Designing a helical minibinder against urease subunit beta

How can a helix grip a surface made of beta strands and loops? The site on urease subunit beta from Nocardia mixes valines, small polar residues, glycines and acidic side chains, so a binder must cover greasy patches without leaving polar groups buried and unpaired.

The target sequence is: MIPGEYRLSDEPLPGGDRGAHVSVVMVNTGDRPIQVGSHLHLPEANAALEFDRAATEGCHLDIPAGTSIRFEPGVSRTVACARFGGRR

The starting binder, 74 residues long, is: GPSEEEIELFKRMMERLRQMRAGEEGLKEAFAEGLTELAKEIRERLSGREARRVIRELVRRSHREFRELLRERQ

Predicted complex (target, then binder):
Amino acid sequence: MIPGEYRLSDEPLPGGDRGAHVSVVMVNTGDRPIQVGSHLHLPEANAALEFDRAATEGCHLDIPAGTSIRFEPGVSRTVACARFGGRR
Amino acid sequence: GPSEEEIELFKRMMERLRQMRAGEEGLKEAFAEGLTELAKEIRERLSGREARRVIRELVRRSHREFRELLRERQ
Repeated sequence: MIPGEYRLSDEPLPGGDRGAHVSVVMVNTGDRPIQVGSHLHLPEANAALEFDRAATEGCHLDIPAGTSIRFEPGVSRTVACARFGGRR
Repeated sequence: GPSEEEIELFKRMMERLRQMRAGEEGLKEAFAEGLTELAKEIRERLSGREARRVIRELVRRSHREFRELLRERQ
């Protein structure tokens, strides 16, 4: 975080567009738990995890590095996504 | 394919979402909750591979309709 400035992670834009951040609903349609790590390119996630994969092209989960989200069978969650290699 | 009863569960979920007065994030949370309940209802009626196939089909249809719902509200 740059001292004396707004928080860097998301500079406000008119109209609410955050640019690099999108949220999607993911559903574990399988019968086993699915773990999604912070670094996974989301379109490559386990096929039993159903979500709008096209919307996640070039993205990973927006969660702390080295962590993950666990989806129990039949569970759905809204998750935040961030682009790989976007503005740093 | 999904039975008429299973399709009715899906339609009821989507109609509820369509009538909600909520912002986009509120709708996404309600959608996630609705999909979890839909999967639970299907597993109470079907088992094994059949349940999984029906859940995947209805979840995919739900995502298509939900995207349209969000687009129409933008």

All structures and outcomes here are computed, from predicted complexes judged at their interface, and none is measured. The binder meets the site with its second and third helices. Every swap is made in the binder, and each candidate is compared with the parent sequence, the best design up to that point.

Candidate 1. Serine goes in place of Arg43 and leucine in place of Arg67. Predicted binding is greatly weakened relative to the parent sequence. In the parent, Arg43 hydrogen-bonds to the backbone of target Gly30, and Arg67 forms a salt bridge with target Asp52. Both replacements are shorter and uncharged, but the candidate has no reliable docked structure, so we cannot tell which matters.

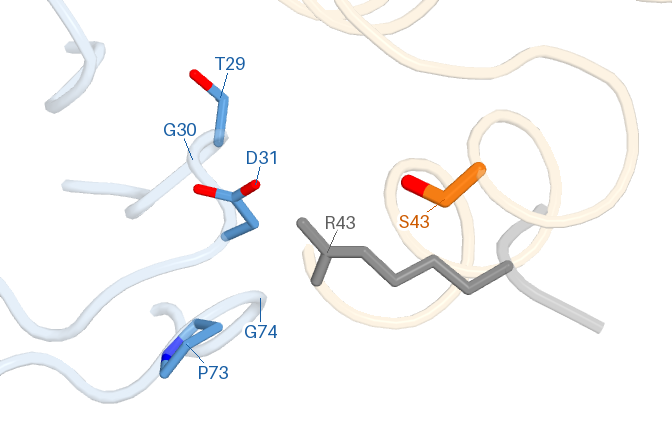
Serine in place of Arg43 near target Gly30 and Asp31, with the old side chain gray, the new one orange and target residues blue. The close-ups each come from a single predicted structure, whose polar contacts are dashed; the text follows the consensus of the predictions, so the two can differ.

Candidate 2. With isoleucine in place of Thr36 and alanine in place of Arg60, the binder is predicted to fall far short of the parent. Thr36 hydrogen-bonds to the backbone of target Ser76, while Arg60 lies against target Glu50 and pairs with its charge. Neither replacement can make such polar bonds, a possible reason why no convincing complex emerges.

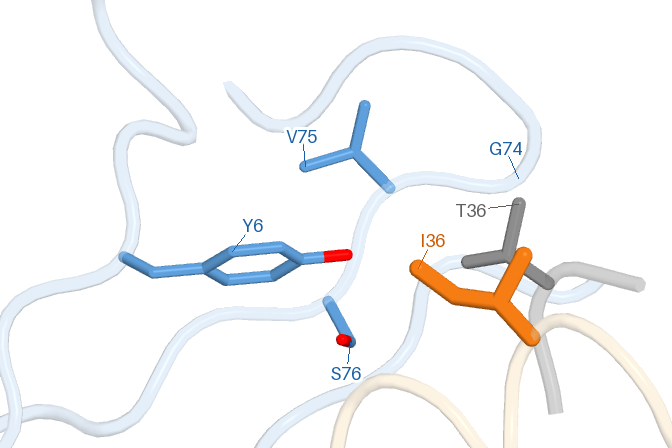
Isoleucine in place of Thr36, with target Gly74, Val75 and Ser76.

Candidate 3. Take lysine in place of both Glu25 and Arg43: this variant is expected to bind more weakly than the parent. Lys25 gives up the hydrogen bond to target Ser23. Lys43 only grazes target Pro73 and Gly74 and misses the Gly30 backbone. Keeping a positive charge, then, does not guarantee keeping arginine's hydrogen bond.

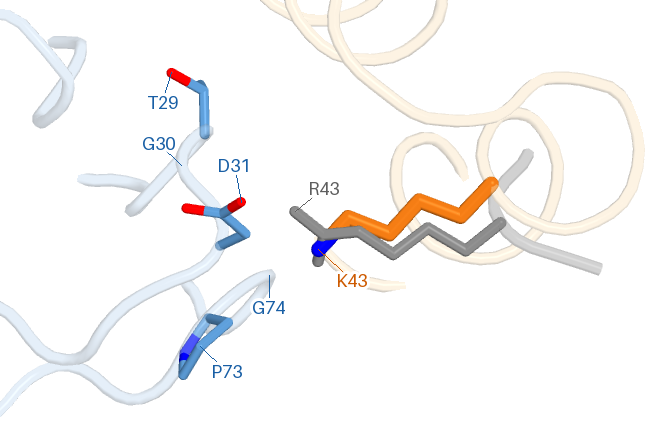
Lysine in place of Arg43, with target Gly30, Pro73 and Gly74.

Candidate 4. Aspartate in place of Glu29, with glutamine in place of Ala32, is likely a major setback. Glu29 only brushes target Thr78, whereas Ala32 sits against target Ser76 and Arg77. Glutamine may need more room than that spot offers, though the pose is too uncertain to check and the swaps are not separated.

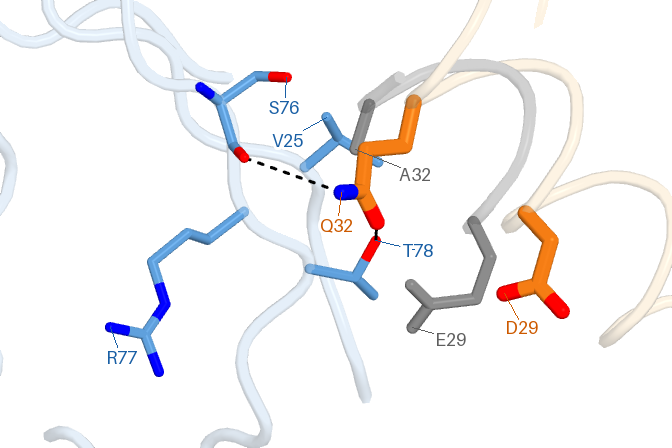
Aspartate in place of Glu29 and glutamine in place of Ala32, with target Ser76, Arg77 and Thr78.

Candidate 5. The swaps are tyrosine in place of Leu35 and lysine in place of Thr36, and computed binding is much weakened. The parent's Leu35 makes a hydrophobic contact with target Val27, next to the bond from Thr36 to the Ser76 backbone. Two longer side chains could crowd this stretch, but there is no trustworthy pose to inspect.

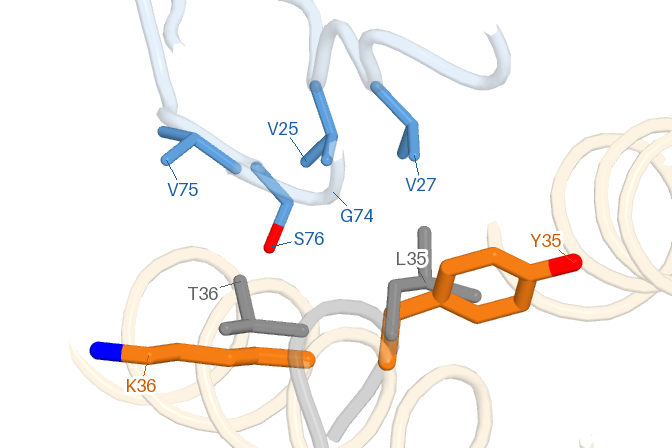
Tyrosine in place of Leu35 and lysine in place of Thr36, with target Val27 and Ser76.

Candidate 6. With tyrosine alone in place of Arg52, the modelled binder underperforms the parent. Arg52 rests on target Gly30, and the tyrosine covers both Thr29 and Gly30. However, the binder shifts and its Glu25 loses the bond to target Ser23. A local gain can apparently be paid for elsewhere.

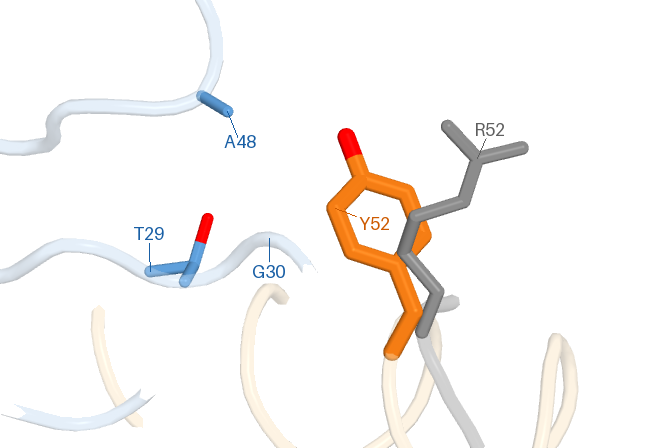
Tyrosine in place of Arg52, with target Thr29, Gly30 and Ala48.

Candidate 7. Now take tyrosine in place of Phe31 and isoleucine in place of Arg43: the variant is predicted to bind more weakly. Tyr31 still leans on target Val25, but Ile43 cannot bond to the Gly30 backbone and scarcely reaches Gly74. Binder Leu35 also leaves target Val27, and binder Val59 leaves target Thr29, suggesting a looser fit across both helices.

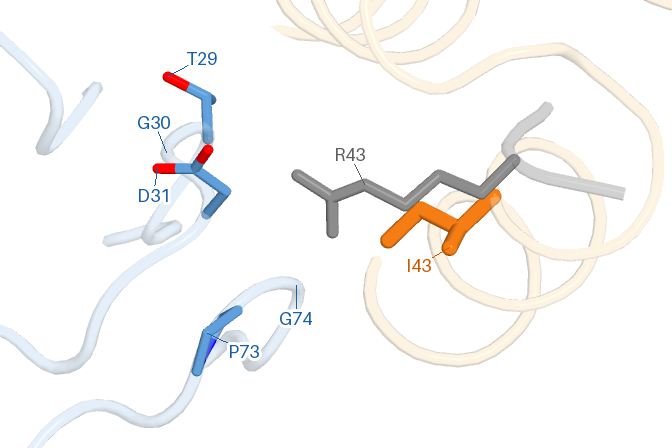
Isoleucine in place of Arg43, with target Gly30 and Gly74.

Candidate 8. Leucine in place of Ala32, with tryptophan in place of Arg56, is likely a severe setback. In the parent, Ala32 fits against target Ser76 and Arg77, and Arg56 against target Thr29. Added bulk at either spot might hold the helices away from the target, but the prediction settles on no clear binding mode.

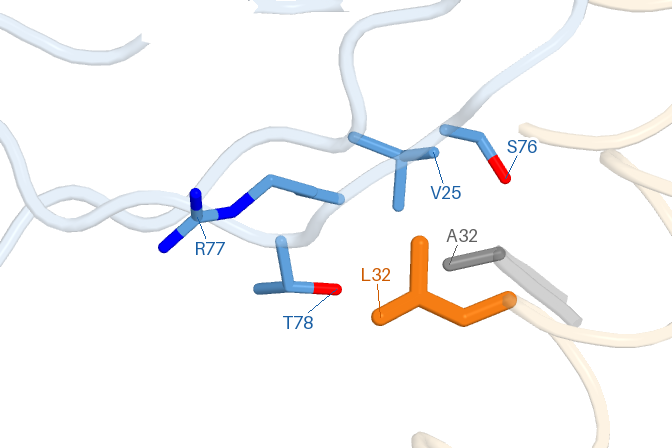
Leucine in place of Ala32, with target Ser76, Arg77 and Thr78.

Candidate 9. The swap is isoleucine in place of Ala39, and predicted binding is greatly improved. Both residues lie against target Gly74. Glycine has no side chain, so the larger isoleucine plausibly fills space that alanine leaves open. The gain comes even though binder Arg52 and Arg56 lose their packing on target Gly30 and Thr29. This candidate becomes the parent.

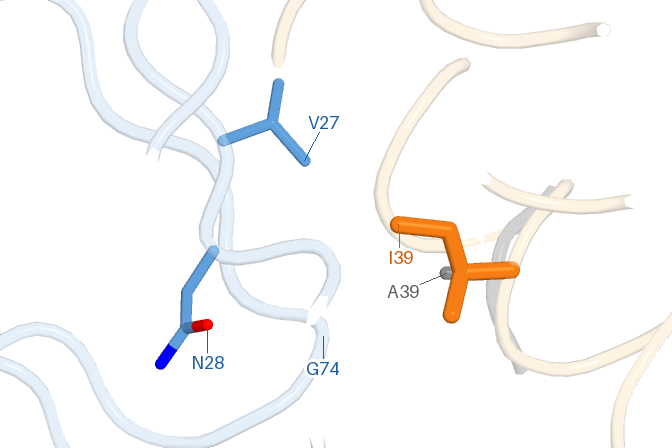
Isoleucine in place of Ala39, with target Val27, Asn28 and Gly74.

Candidate 10. With asparagine in place of Ala32 and leucine in place of Arg67, the binder is expected to lag far behind the new parent. Asn32 hydrogen-bonds to target Ser76 and Thr78, replacing alanine's backbone bond to Ser76, and Leu67 touches target Asp52 without a salt bridge. Meanwhile binder Glu25, Lys28 and Leu35 lose contacts with target Ser23, Val25 and Val27, respectively. The new bonds seem to come at the expense of the second helix's overall fit.

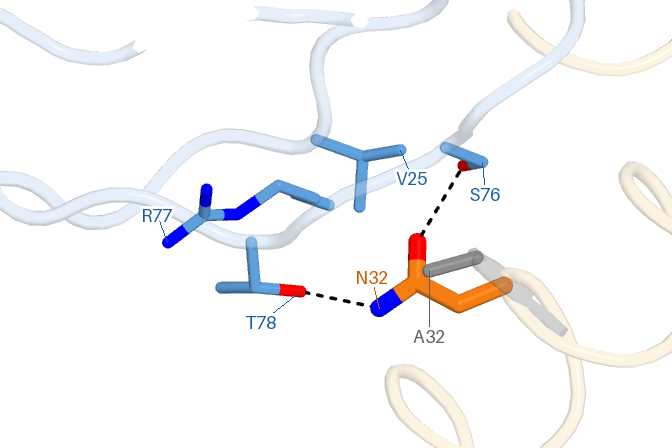
Asparagine in place of Ala32, with target Ser76, Arg77 and Thr78.

Candidate 11. Take valine in place of Glu25 and histidine in place of Arg43: the modelled variant binds far more weakly. Neither new residue holds a contact, so the bonds to target Ser23 and the Gly30 backbone disappear. The third helix suffers too, as Val59 comes off target Thr29, and Arg60 and His63 stop packing against target Glu50.

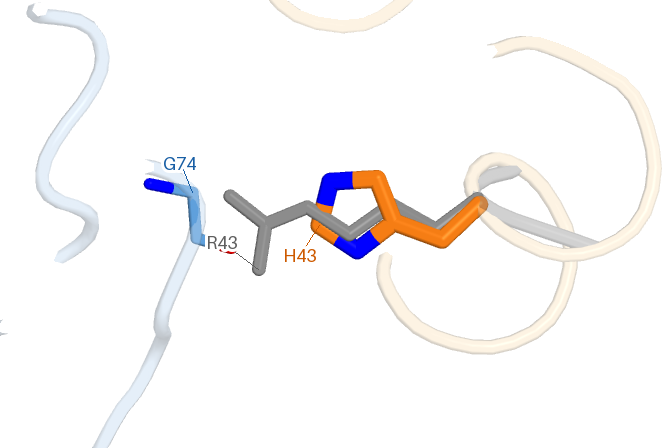
Histidine in place of Arg43 near target Gly74, with the old binder laid onto the new pose.

Candidate 12. Tyrosine in place of Leu35, with lysine in place of Arg56, is likely a large step backward. Arg56 hardly meets target Glu50 in this parent, while Leu35 sits on target Val27. Both candidates carrying Tyr35 lack a dependable pose, which hints that the ring fits poorly, although it is never tested alone.

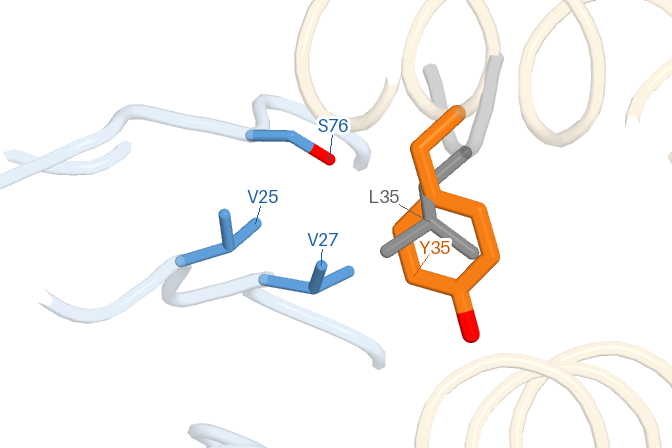
Tyrosine in place of Leu35, with target Val25, Val27 and Ser76.

Candidate 13. Arginine goes in place of the binder's own Glu50 and lysine in place of Arg67, and computed binding is improved. Position 50 has no lasting target contact before or after, and Lys67 keeps the salt bridge to target Asp52. The contacts do not explain the gain, though a more positive binder might suit this acidic site. Both swaps enter the parent.

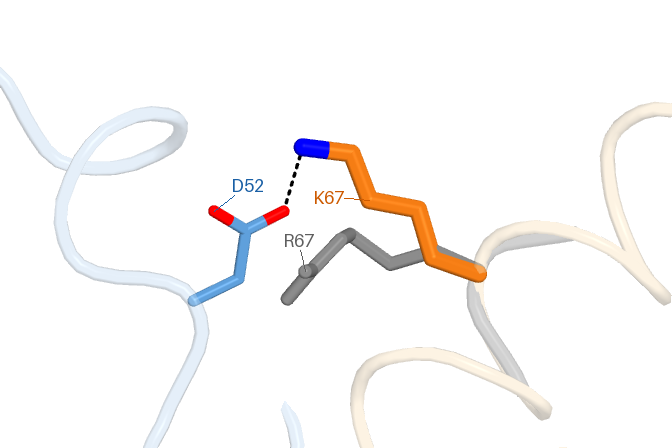
Lysine in place of Arg67, with target Asp52.

Candidate 14. With alanine in place of Thr36 and asparagine in place of Arg43, the binder is predicted to do much worse than the parent. Here Thr36 bonds to both the backbone and side chain of target Ser76, which alanine merely skims. Arg43 bonds to the backbone of target Thr29 and Gly30 and pairs with Asp31, while asparagine, probably too short, engages none of them. Binder Val59 gains contact with target Val27, but Lys28 loses target Val25.

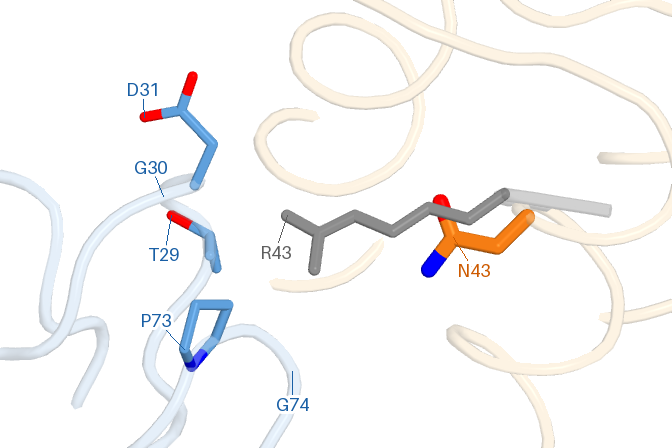
Asparagine in place of Arg43, with target Thr29, Gly30 and Asp31.

Candidate 15. Consider arginine in place of Ser47 and phenylalanine in place of His63: this variant is expected to bind more tightly. Loop position 47 stays clear of the target in both designs. His63 hydrogen-bonds to the backbone of target Val25 and rests on target Glu50 and Phe51. Phenylalanine forfeits the bond but keeps that packing and extends it over Val25 and Val27. Better hydrophobic coverage is a reasonable explanation, though Arg47 may contribute. Both swaps are carried forward.

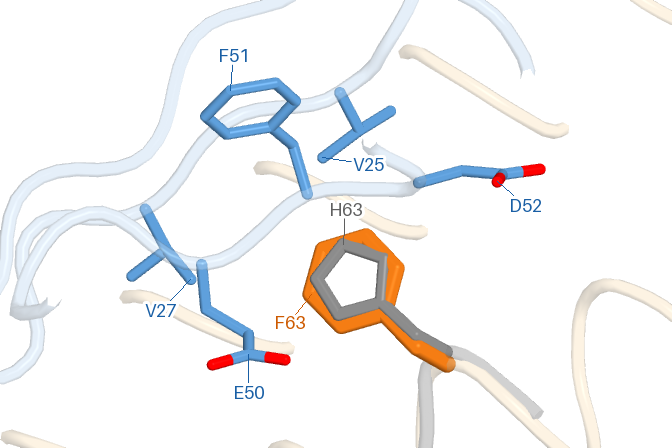
Phenylalanine in place of His63, with target Val25, Val27, Glu50 and Phe51.

Candidate 16. Glutamine in place of Arg43, with tyrosine in place of Arg60, is likely a heavy loss. Gln43 finds no stable partner where arginine bonds to the target's Gly30 backbone. Tyr60 only glances off target Glu50 and cannot replace the salt bridge. The swaps also remove positive charge facing an acidic surface, which may add to the cost.

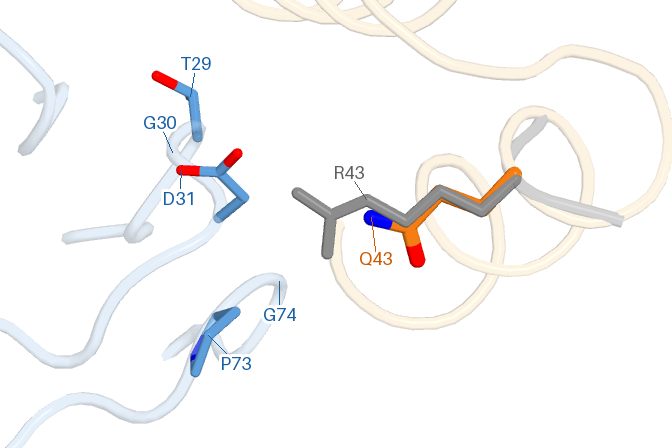
Glutamine in place of Arg43, with target Thr29, Gly30 and Asp31.

Candidate 17. The swaps are asparagine in place of Lys28 and isoleucine in place of Phe31, and predicted binding is sharply weakened. Both new residues still touch target Val25, and Asn28 adds packing and a backbone bond at target Thr78. But the hydrogen bonds from Lys28 and Glu25 to target Ser23 are gone, and the smaller isoleucine may cover Val25 less well. A new contact between binder Val59 and target Val27 does not compensate.

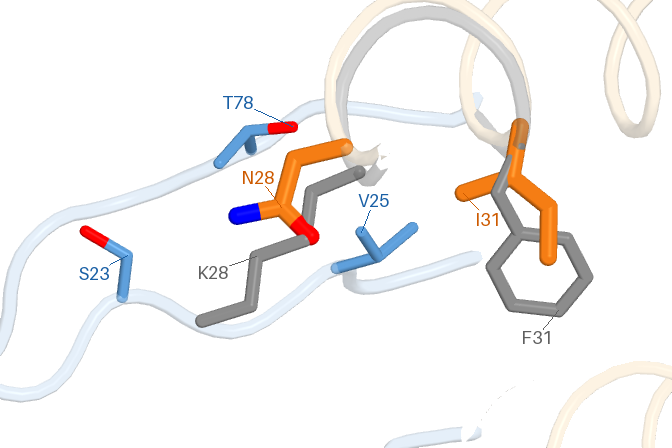
Asparagine in place of Lys28 and isoleucine in place of Phe31, with target Ser23, Val25 and Thr78.

Candidate 18. With glycine in place of Lys67, the modelled binder roughly matches the parent. The salt bridge to target Asp52 vanishes and nothing replaces it, so this ion pair seems to add little, perhaps because water competes for both charges. By inference, its loss is unlikely to be the main trouble in candidates 1 and 10. The parent keeps Lys67.

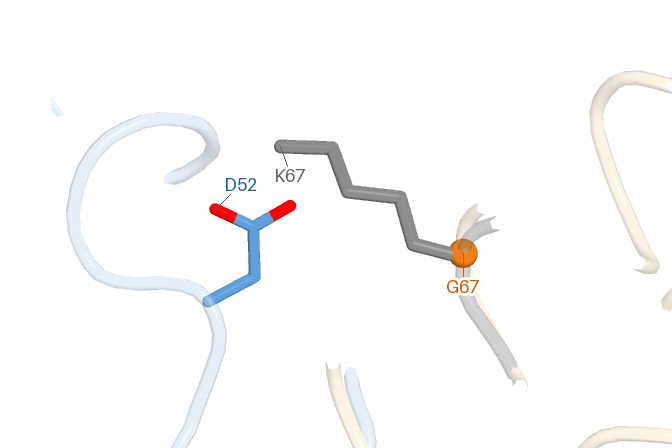
Glycine in place of Lys67, with target Asp52.

The best design overall is candidate 15, which carries Ile39, Arg47, Arg50, Phe63 and Lys67. Its interface is modelled with confidence, and it is predicted to bind far better than the starting design.

Its sequence is: GPSEEEIELFKRMMERLRQMRAGEEGLKEAFAEGLTELIKEIRERLRGRRARRVIRELVRRSFREFKELLRERQ

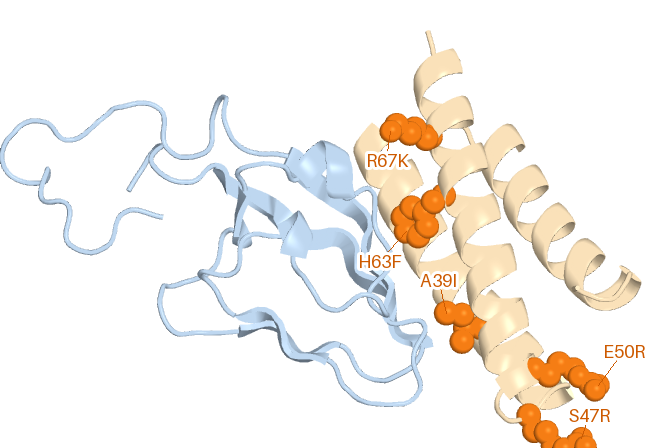
The final complex, with the target pale blue, the binder pale orange and side chains that differ from the start as orange spheres.

What does this target want? The predictions favor a hydrophobic center: binder Phe31, Leu35 and Phe63 over target Val25 and Val27, with Ile55 and Val59 against target Thr29. Isoleucine at 39, facing target Gly74, is the clearest gain from a single swap. Around this center they favor Glu25 and Lys28 bonding to target Ser23, a small alanine at 32 and a hydrogen-bonding threonine at 36 beside target Ser76, and long arginines at 43, 52 and 60 reaching the target's Gly30 backbone, Asp31 and Glu50. Position 67 appears tolerant.

The predictions argue against enlarging Ala32, putting tyrosine at 35 or 52, and replacing Thr36, Arg60 or Arg43, the last even with lysine. Apart from Tyr52, these warnings rest on paired swaps, so they are patterns rather than isolated effects. Above all, the models disfavor gaining a local contact at the price of the fit along the rest of the helices.